# A nanobody against a DUF2249 domain

The target is a DUF2249 domain-containing protein from Campylobacterota, possibly represented here by a single domain. Its site combines a largely hydrophobic helical surface, bearing a few acidic side chains, with histidines and a lysine on nearby loops and strands.

Target sequence: MSEFTKIDLDARALEHPKPLEQAIRALRELNDENYLYMLHRKNPIPFIDLASEQGFQTLSREDETGNWHILIAKNPSVTLEELLRV

Starting nanobody: QVQLVESGGGLVQAGGSLRLSCAASGFTYPPLASAWFRRAPGKEREFVAAILTASGTTYYADSVKGRFTISRDHAKNTVSLQMNSLRPEDTAVYYCAATTAIDVDFDNARDYGYWGQGTRVTVSA

In silico complex, binder last:
């Protein structure tokens, strides 16, 4: 089975502008062998919009505690649902 | 220095139209969303419309849906509000707002960190 390298970003404790800076950096680091896994207290619709418009796959899901899990990948062969830990 | 400067306000008769513009400058990262809010005399500030920078997806308050159109000119870095079928209750100071946050509740003014000084719109009966 193929393994993809996880880029973890926990944005829940970060204050502006650090979440944006780190999120943009993570998008620039995406390649065919990794993916972004972000945790946040809200669904970051503006960020997902940006990633989707750049052609990345995106998935977001709220867990039982109200935290949001956001997965973004460049490789079209990645099945984001299988990488979700909710 | 980030600046948002509104223009296009004025006096118009009911049923008329106005187009507001908001010029943005000084952002290190482009704002991810922009919005218009308004404040009528003696009332609280209320949400009018918002637009996502990347996709152009729009959101509207129910009171203006079908009459107002928010749009963005990427090349000029401006956000506009086309206001048609104006009513006396649309009389307000209109404010442009923007956010560089990765998230936003579109109708919550507290989620927008950047604001213009406002442009006055008066709609006479």
């Amino acid at each position: 089975m193929s393994e993809f390298t996880k880029i973890d970003l926990d944005a829940r404790a970060l204050e502006h502008p650090k979440p944006l800076e780190q999120a943009i950096r993570a998008l620039r680091e995406l390649n065919d062998e990794n993916y972004l896994y972000m945790l946040h207290r809200k669904n970051p619709i503006p960020f997902i919009d940006l990633a989707s418009e750049q052609g990345f796959q995106t998935l977001s899901r709220e867990d039982e505690t109200g935290n949001w899990h956001i997965l973004i990948a460049k490789n079209p062969s990645v099945t984001l649902e299988e990488l979700l830990r909710v | 220095q980030v600046q948002l400067v509104e223009s296009g306000g004025g006096l118009v008769q009911a049923g008329g139209s106005l187009r507001l513009s908001c010029a943005a400058s000084g952002f290190t990262y482009p704002p991810l969303a922009s919005a218009w809010f308004r404040r009528a005399p003696g009332k609280e500030r209320e949400f009018v419309a918002a637009i996502l920078t990347a996709s152009g997806t729009t959101y509207y308050a129910d009171s203006v849906k079908g009459r107002f159109t928010i749009s963005r000119d990427h090349a000029k870095n401006t956000v506009s509000l086309q206001m048609n079928s104006l009513r006396p209750e649309d009389t307000a100071v209109y404010y442009c707002a923007a956010t560089t946050a990765i998230d936003v509740d579109f109708d919550n003014a507290r989620d927008y960190g950047y604001w213009g000084q406002g442009t006055r719109v008066t709609v006479s009966a």

Residues are numbered sequentially along each chain, not by an antibody scheme. Initially, the binder's CDR1 loop meets target Leu20, Ile24 and Pro46, CDR2 follows the target helix from Pro46 to Glu53, and CDR3 spans target residues including His16, His40, Lys42 and Phe47. All structures and outcomes here are computed predictions, with nothing measured in a laboratory. Each step modifies the baseline, the best design so far.

1. Y29L+G113L changes Tyr29 in CDR1, which rests on target Leu20 and Ile24, and Gly113 in CDR3, which has no stable contact. Should the binder carry both, its predicted affinity rises, and the pair is kept. Leu29 meets target Leu20 and Glu21, while Leu113 reaches target His16. Covering that ring may help, although this step cannot apportion the credit.

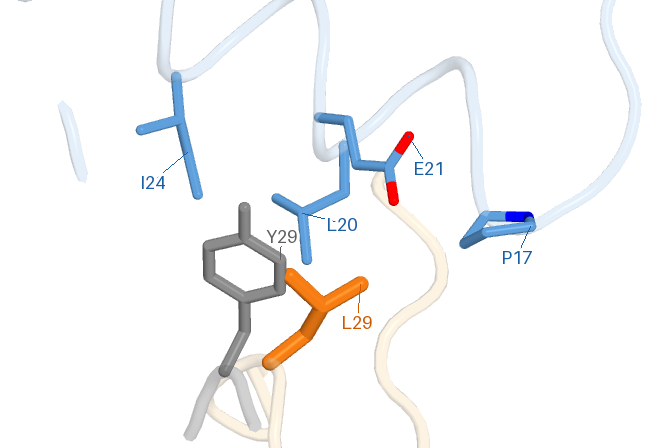
Y29L beside target Pro17, Leu20, Glu21 and Ile24, with the old side chain gray, the new one orange and target residues blue. The close-ups each come from a single predicted structure, whose polar contacts are dashed; a bond that most other predictions lack is treated as absent in the text.

2. Y114L replaces a CDR3 tyrosine that only grazes target His16. Swapping it in leaves a far weaker predicted binder, and Tyr114 stays. Leu114 finds no lasting contact, and binder Leu29 loses target Glu21. These small changes hardly explain the drop; the tyrosine may support the loop's shape.

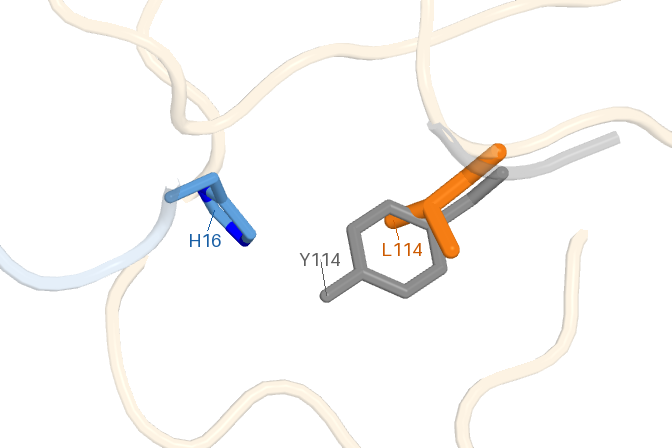
Y114L beside target His16.

3. A101L enlarges a CDR3 alanine that brushes target Pro46. The variant is predicted to outperform the baseline and takes its place. Leu101 lies against target His16, and binder Asp103 trades its salt bridge with target Lys42 for a backbone hydrogen bond. Binder Ile102 loses its backbone hydrogen bond to target Phe47, and binder Val104 leaves target Pro46. Further burial of the histidine plausibly outweighs these losses.

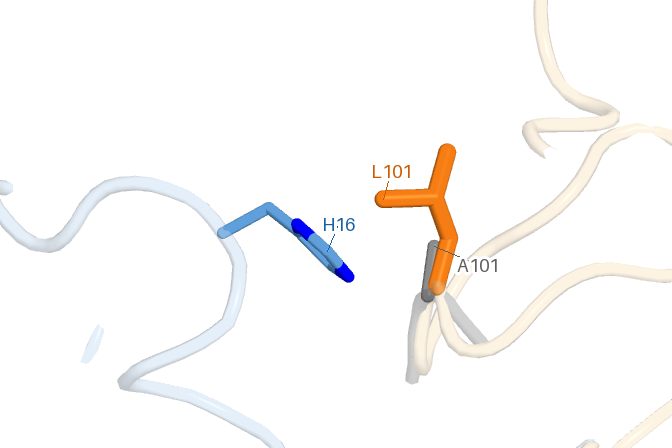
A101L beside target His16.

4. P30S+D105T alters Pro30 in CDR1, which touches target Ile24, and Asp105 in CDR3, which forms a salt bridge with target Lys42. Predicted binding is impaired, and neither replacement is kept. Ser30 makes no stable contact, while Thr105 offers the lysine a neutral hydrogen bond. Binder Leu29 also loses target Glu21, and binder Thr100 its hydrogen bond to target His16. Lost packing, lost charge or both could be responsible.

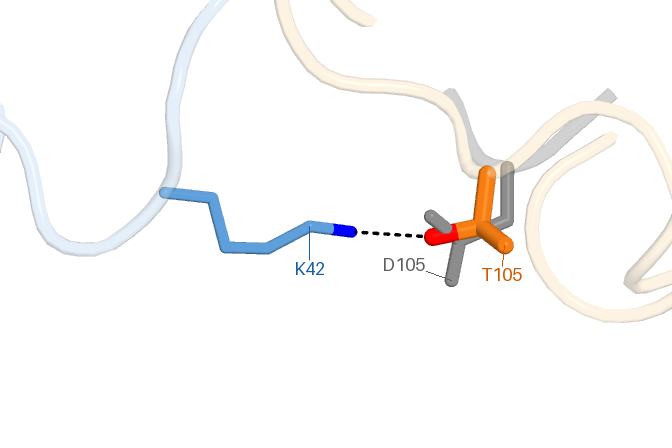
D105T beside target Lys42.

5. L29I substitutes an isomer for the leucine lying on target Leu20 and Glu21. In the modelled complex the variant binds less favorably than the baseline, so Leu29 remains. Ile29 retains only target Leu20, suggesting that a branch nearer the backbone fits this helix less well.

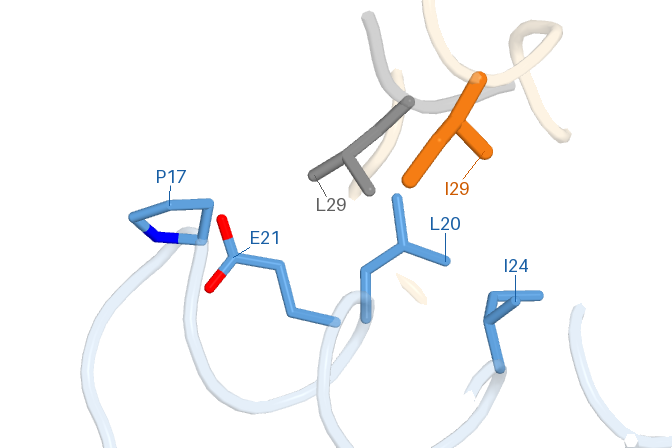
L29I beside target Pro17, Leu20, Glu21 and Ile24.

6. I102F changes the CDR3 isoleucine nestled among target Pro19, Leu20, His40, Pro44 and Phe47. It is predicted to be detrimental to binding and is dropped. Phe102 adds target Ala23 and Met38, and binder Val104 regains target Pro46, but binder Thr100 loses both target His16 and Leu20. The larger ring may enter the pocket at the cost of displacing the adjoining loop.

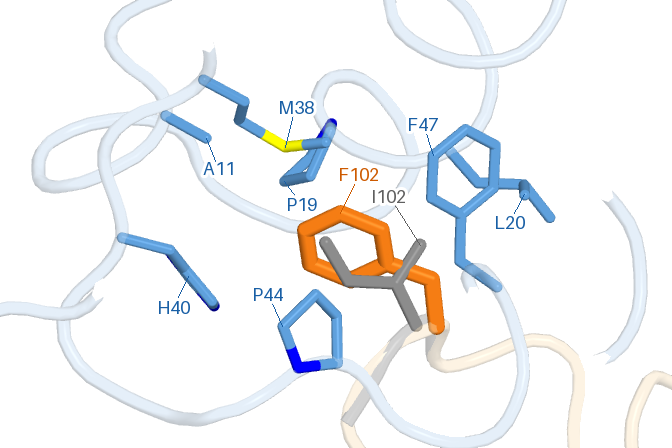
I102F among target residues including Pro19, Leu20, Met38, His40, Pro44 and Phe47.

7. S55H replaces a CDR2 serine that touches target Glu53 and makes side-chain and backbone hydrogen bonds with target Asp49. With histidine here, affinity is expected to fall, and Ser55 stays. His55 preserves the bonding and packs against target Asp49, Ser52 and Glu53, yet binder Ala54 loses target Leu50. The added bulk may lift that neighbor off the helix.

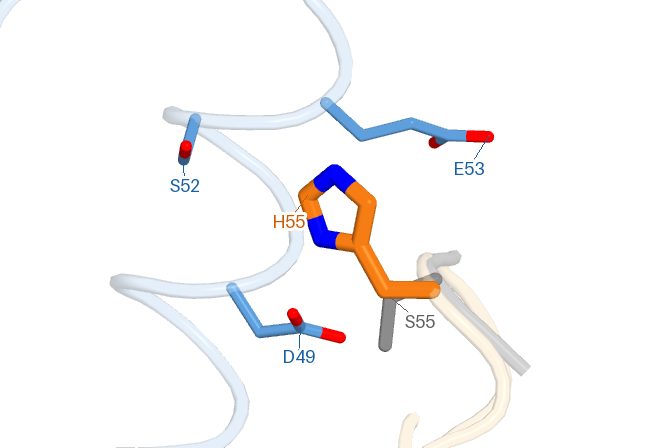
S55H beside target Asp49, Ser52 and Glu53.

8. T53I changes a CDR2 threonine with no persistent target contact. The swap yields a stronger predicted binder, which becomes the baseline. Ile53 has no persistent contact either, so the contacts do not explain the gain; an effect on loop conformation is possible.

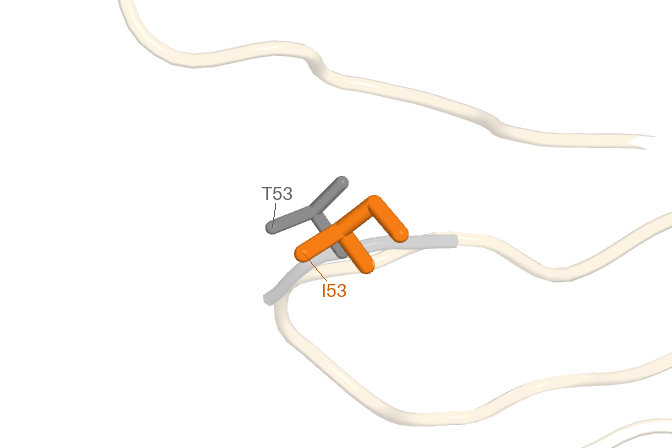
T53I, with no target residue near enough to be drawn.

9. L52R+I102F alters Leu52 in CDR2, which lies on target Pro46 and Asp49, along with Ile102 in its pocket around target Phe47. The pair is predicted to underperform the baseline and is discarded. Arg52 forms a salt bridge with target Asp49 but gives up the leucine's packing, and Phe102 again adds target Ala23 and Met38. Binder Ser55 now packs against target Asp49 but loses their backbone hydrogen bond, binder Asp103 loses its hydrogen bond to target His40, and binder Leu32 leaves target Leu50. Since I102F is unfavorable alone in step 6, the arginine's own effect is uncertain.

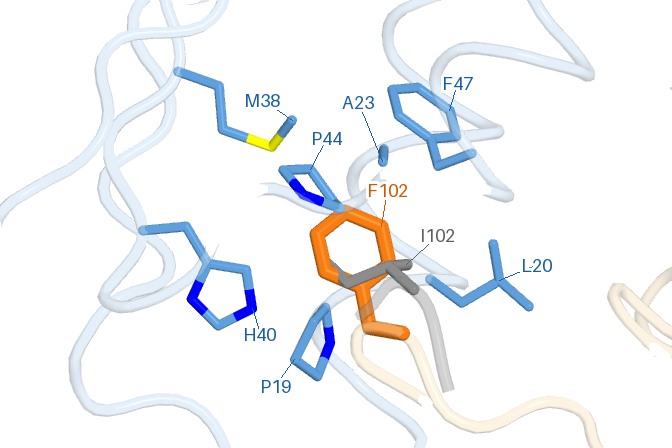
I102F among target Pro19, Leu20, Ala23, Met38, His40, Pro44 and Phe47.

10. S55T+L113V replaces the serine bonded to target Asp49 and the leucine covering target His16. Computed binding is severely impaired, and the baseline stands. Thr55 touches target Asp49 and Glu53 without hydrogen bonding, and binder Leu52 loses that aspartate. Val113 still reaches the histidine. The missing hydrogen bonds are a plausible cause, though neither replacement is tested alone.

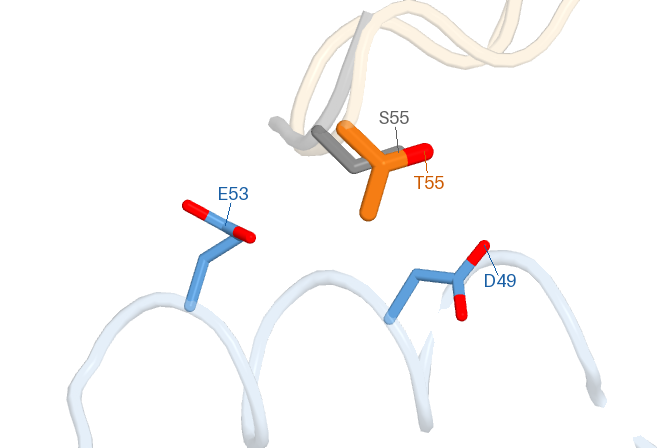
S55T beside target Asp49 and Glu53.

11. L29Y restores the original tyrosine where leucine meets target Leu20 and Glu21. As modelled, the variant binds less favorably and is set aside, which supports a contribution from Y29L in step 1. Tyr29 keeps both contacts and adds target Ile24, but binder Pro30 loses that same residue and binder Leu32 loses target Leu50. The ring appears to compete with its own neighbors.

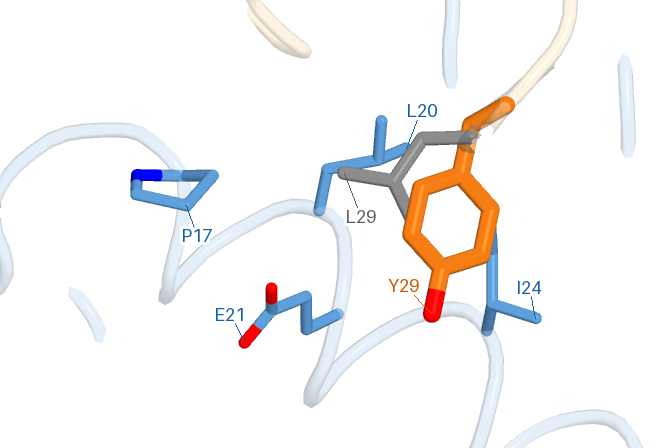
L29Y beside target Pro17, Leu20, Glu21 and Ile24.

12. L29W puts a larger ring at the same position, over target Leu20 and Glu21. It is expected to harm binding and is not adopted. Trp29 reproduces the tyrosine's contacts, with the same losses at binder Pro30 and Leu32, consistent with crowding in CDR1.

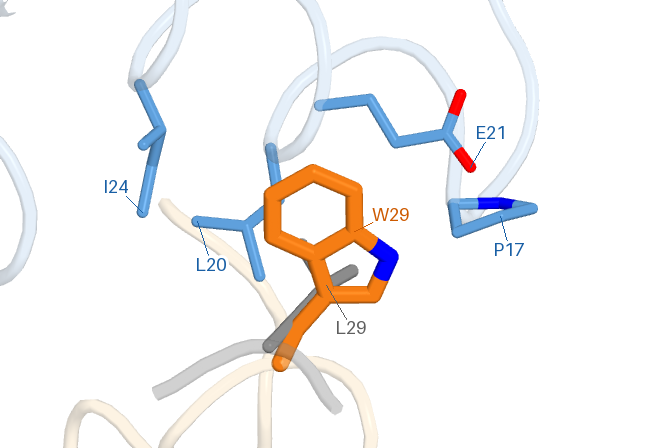
L29W beside target Pro17, Leu20, Glu21 and Ile24.

13. D103N neutralizes a CDR3 aspartate that sits against target His40, Lys42 and Pro44 and hydrogen-bonds with the first two. Should the binder carry it, predicted affinity holds about steady, so the baseline is retained. Asn103 keeps the packing without either hydrogen bond, while binder Leu32 gains target Phe47. Fit may matter more here than negative charge.

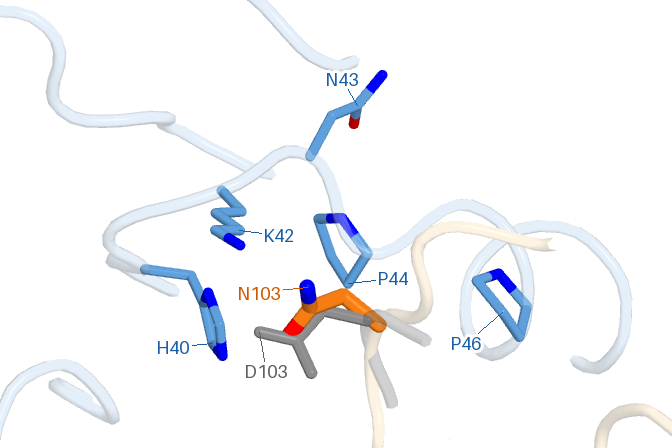
D103N beside target His40, Lys42, Asn43, Pro44 and Pro46.

14. L29H exchanges the leucine on target Leu20 and Glu21 for a polar ring. The exchange leaves a weaker predicted binder, and leucine stays. His29 touches only target Leu20, and binder Pro30 loses target Ile24. It seems to combine the isoleucine's poorer coverage with some of the larger rings' interference.

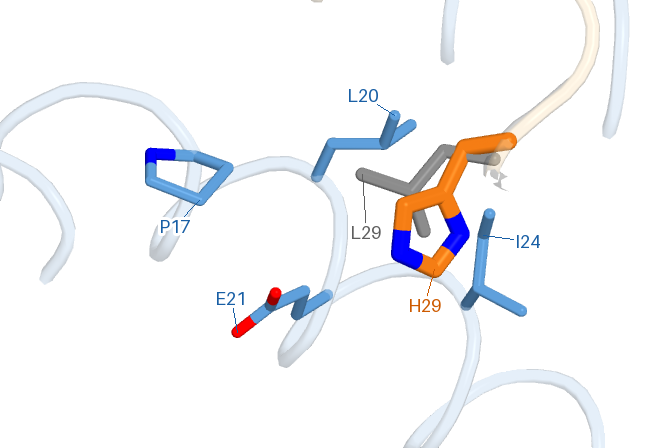
L29H beside target Pro17, Leu20, Glu21 and Ile24.

15. P30Y replaces the CDR1 proline resting on target Ile24. In prediction the variant trails the baseline, and it is not kept. Tyr30 contacts target Leu50 instead. As with serine in step 4, the cost may lie in losing the original contact or the proline's backbone restraint.

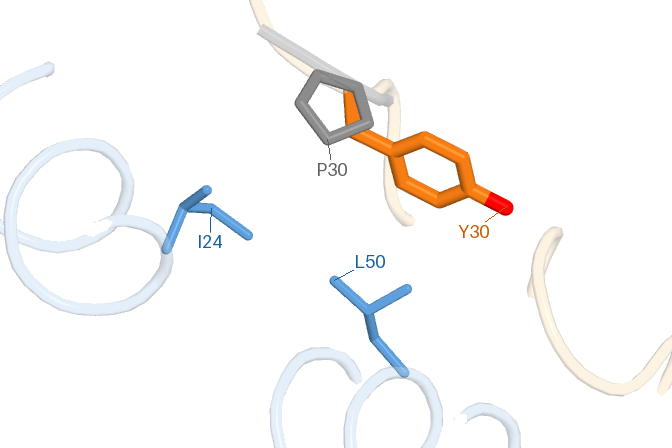
P30Y beside target Ile24 and Leu50.

16. D103R reverses the charge of the aspartate lodged against target His40, Lys42 and Pro44. Predicted binding is greatly impaired, and Asp103 remains. The variant cannot be placed reliably on the target, so its contacts are unknown. A long, positive side chain may crowd this spot and repel the lysine, problems that asparagine would avoid.

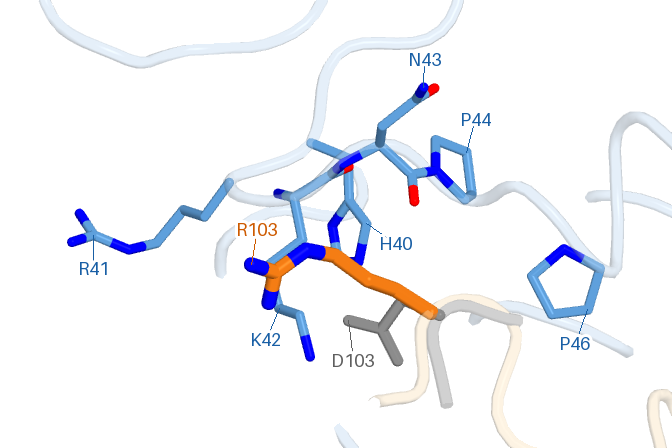
D103R laid onto the baseline's pose, with target His40, Arg41, Lys42, Asn43, Pro44 and Pro46.

The best design carries Y29L+T53I+A101L+G113L. It is predicted to bind far better than the starting nanobody, and its interface is modelled with confidence.

Final sequence: QVQLVESGGGLVQAGGSLRLSCAASGFTLPPLASAWFRRAPGKEREFVAAILIASGTTYYADSVKGRFTISRDHAKNTVSLQMNSLRPEDTAVYYCAATTLIDVDFDNARDYLYWGQGTRVTVSA

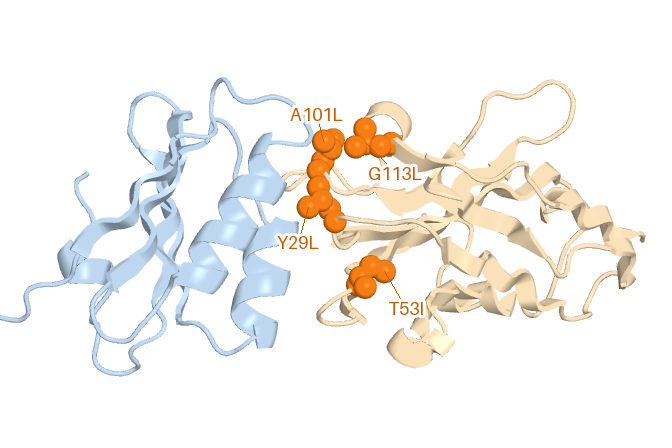
The final complex, with the target pale blue, the binder pale orange and side chains that differ from the start as orange spheres.

The predictions favor a binder with closely fitting aliphatic side chains: Leu29 and Pro30 on the target helix from Leu20 to Ile24, Ile102 in the pocket around target Phe47, and Leu101 and Leu113 against target His16. Binder Leu32, Leu52 and Ala54 cover the target helix from Pro46 to Glu53, although none is varied alone. Binder Ile53 and Tyr114 are preferred despite little or no direct contact.

The favored polar arrangement has a small serine at binder position 55 bonded to target Asp49, and binder Asp105 and Asp111 paired with target Lys42. Binder position 103 accepts aspartate or asparagine, while arginine is strongly disfavored. The predictions also argue against aromatic rings at binder positions 29, 30, 55 and 102, where any contacts gained come with the loss of existing ones.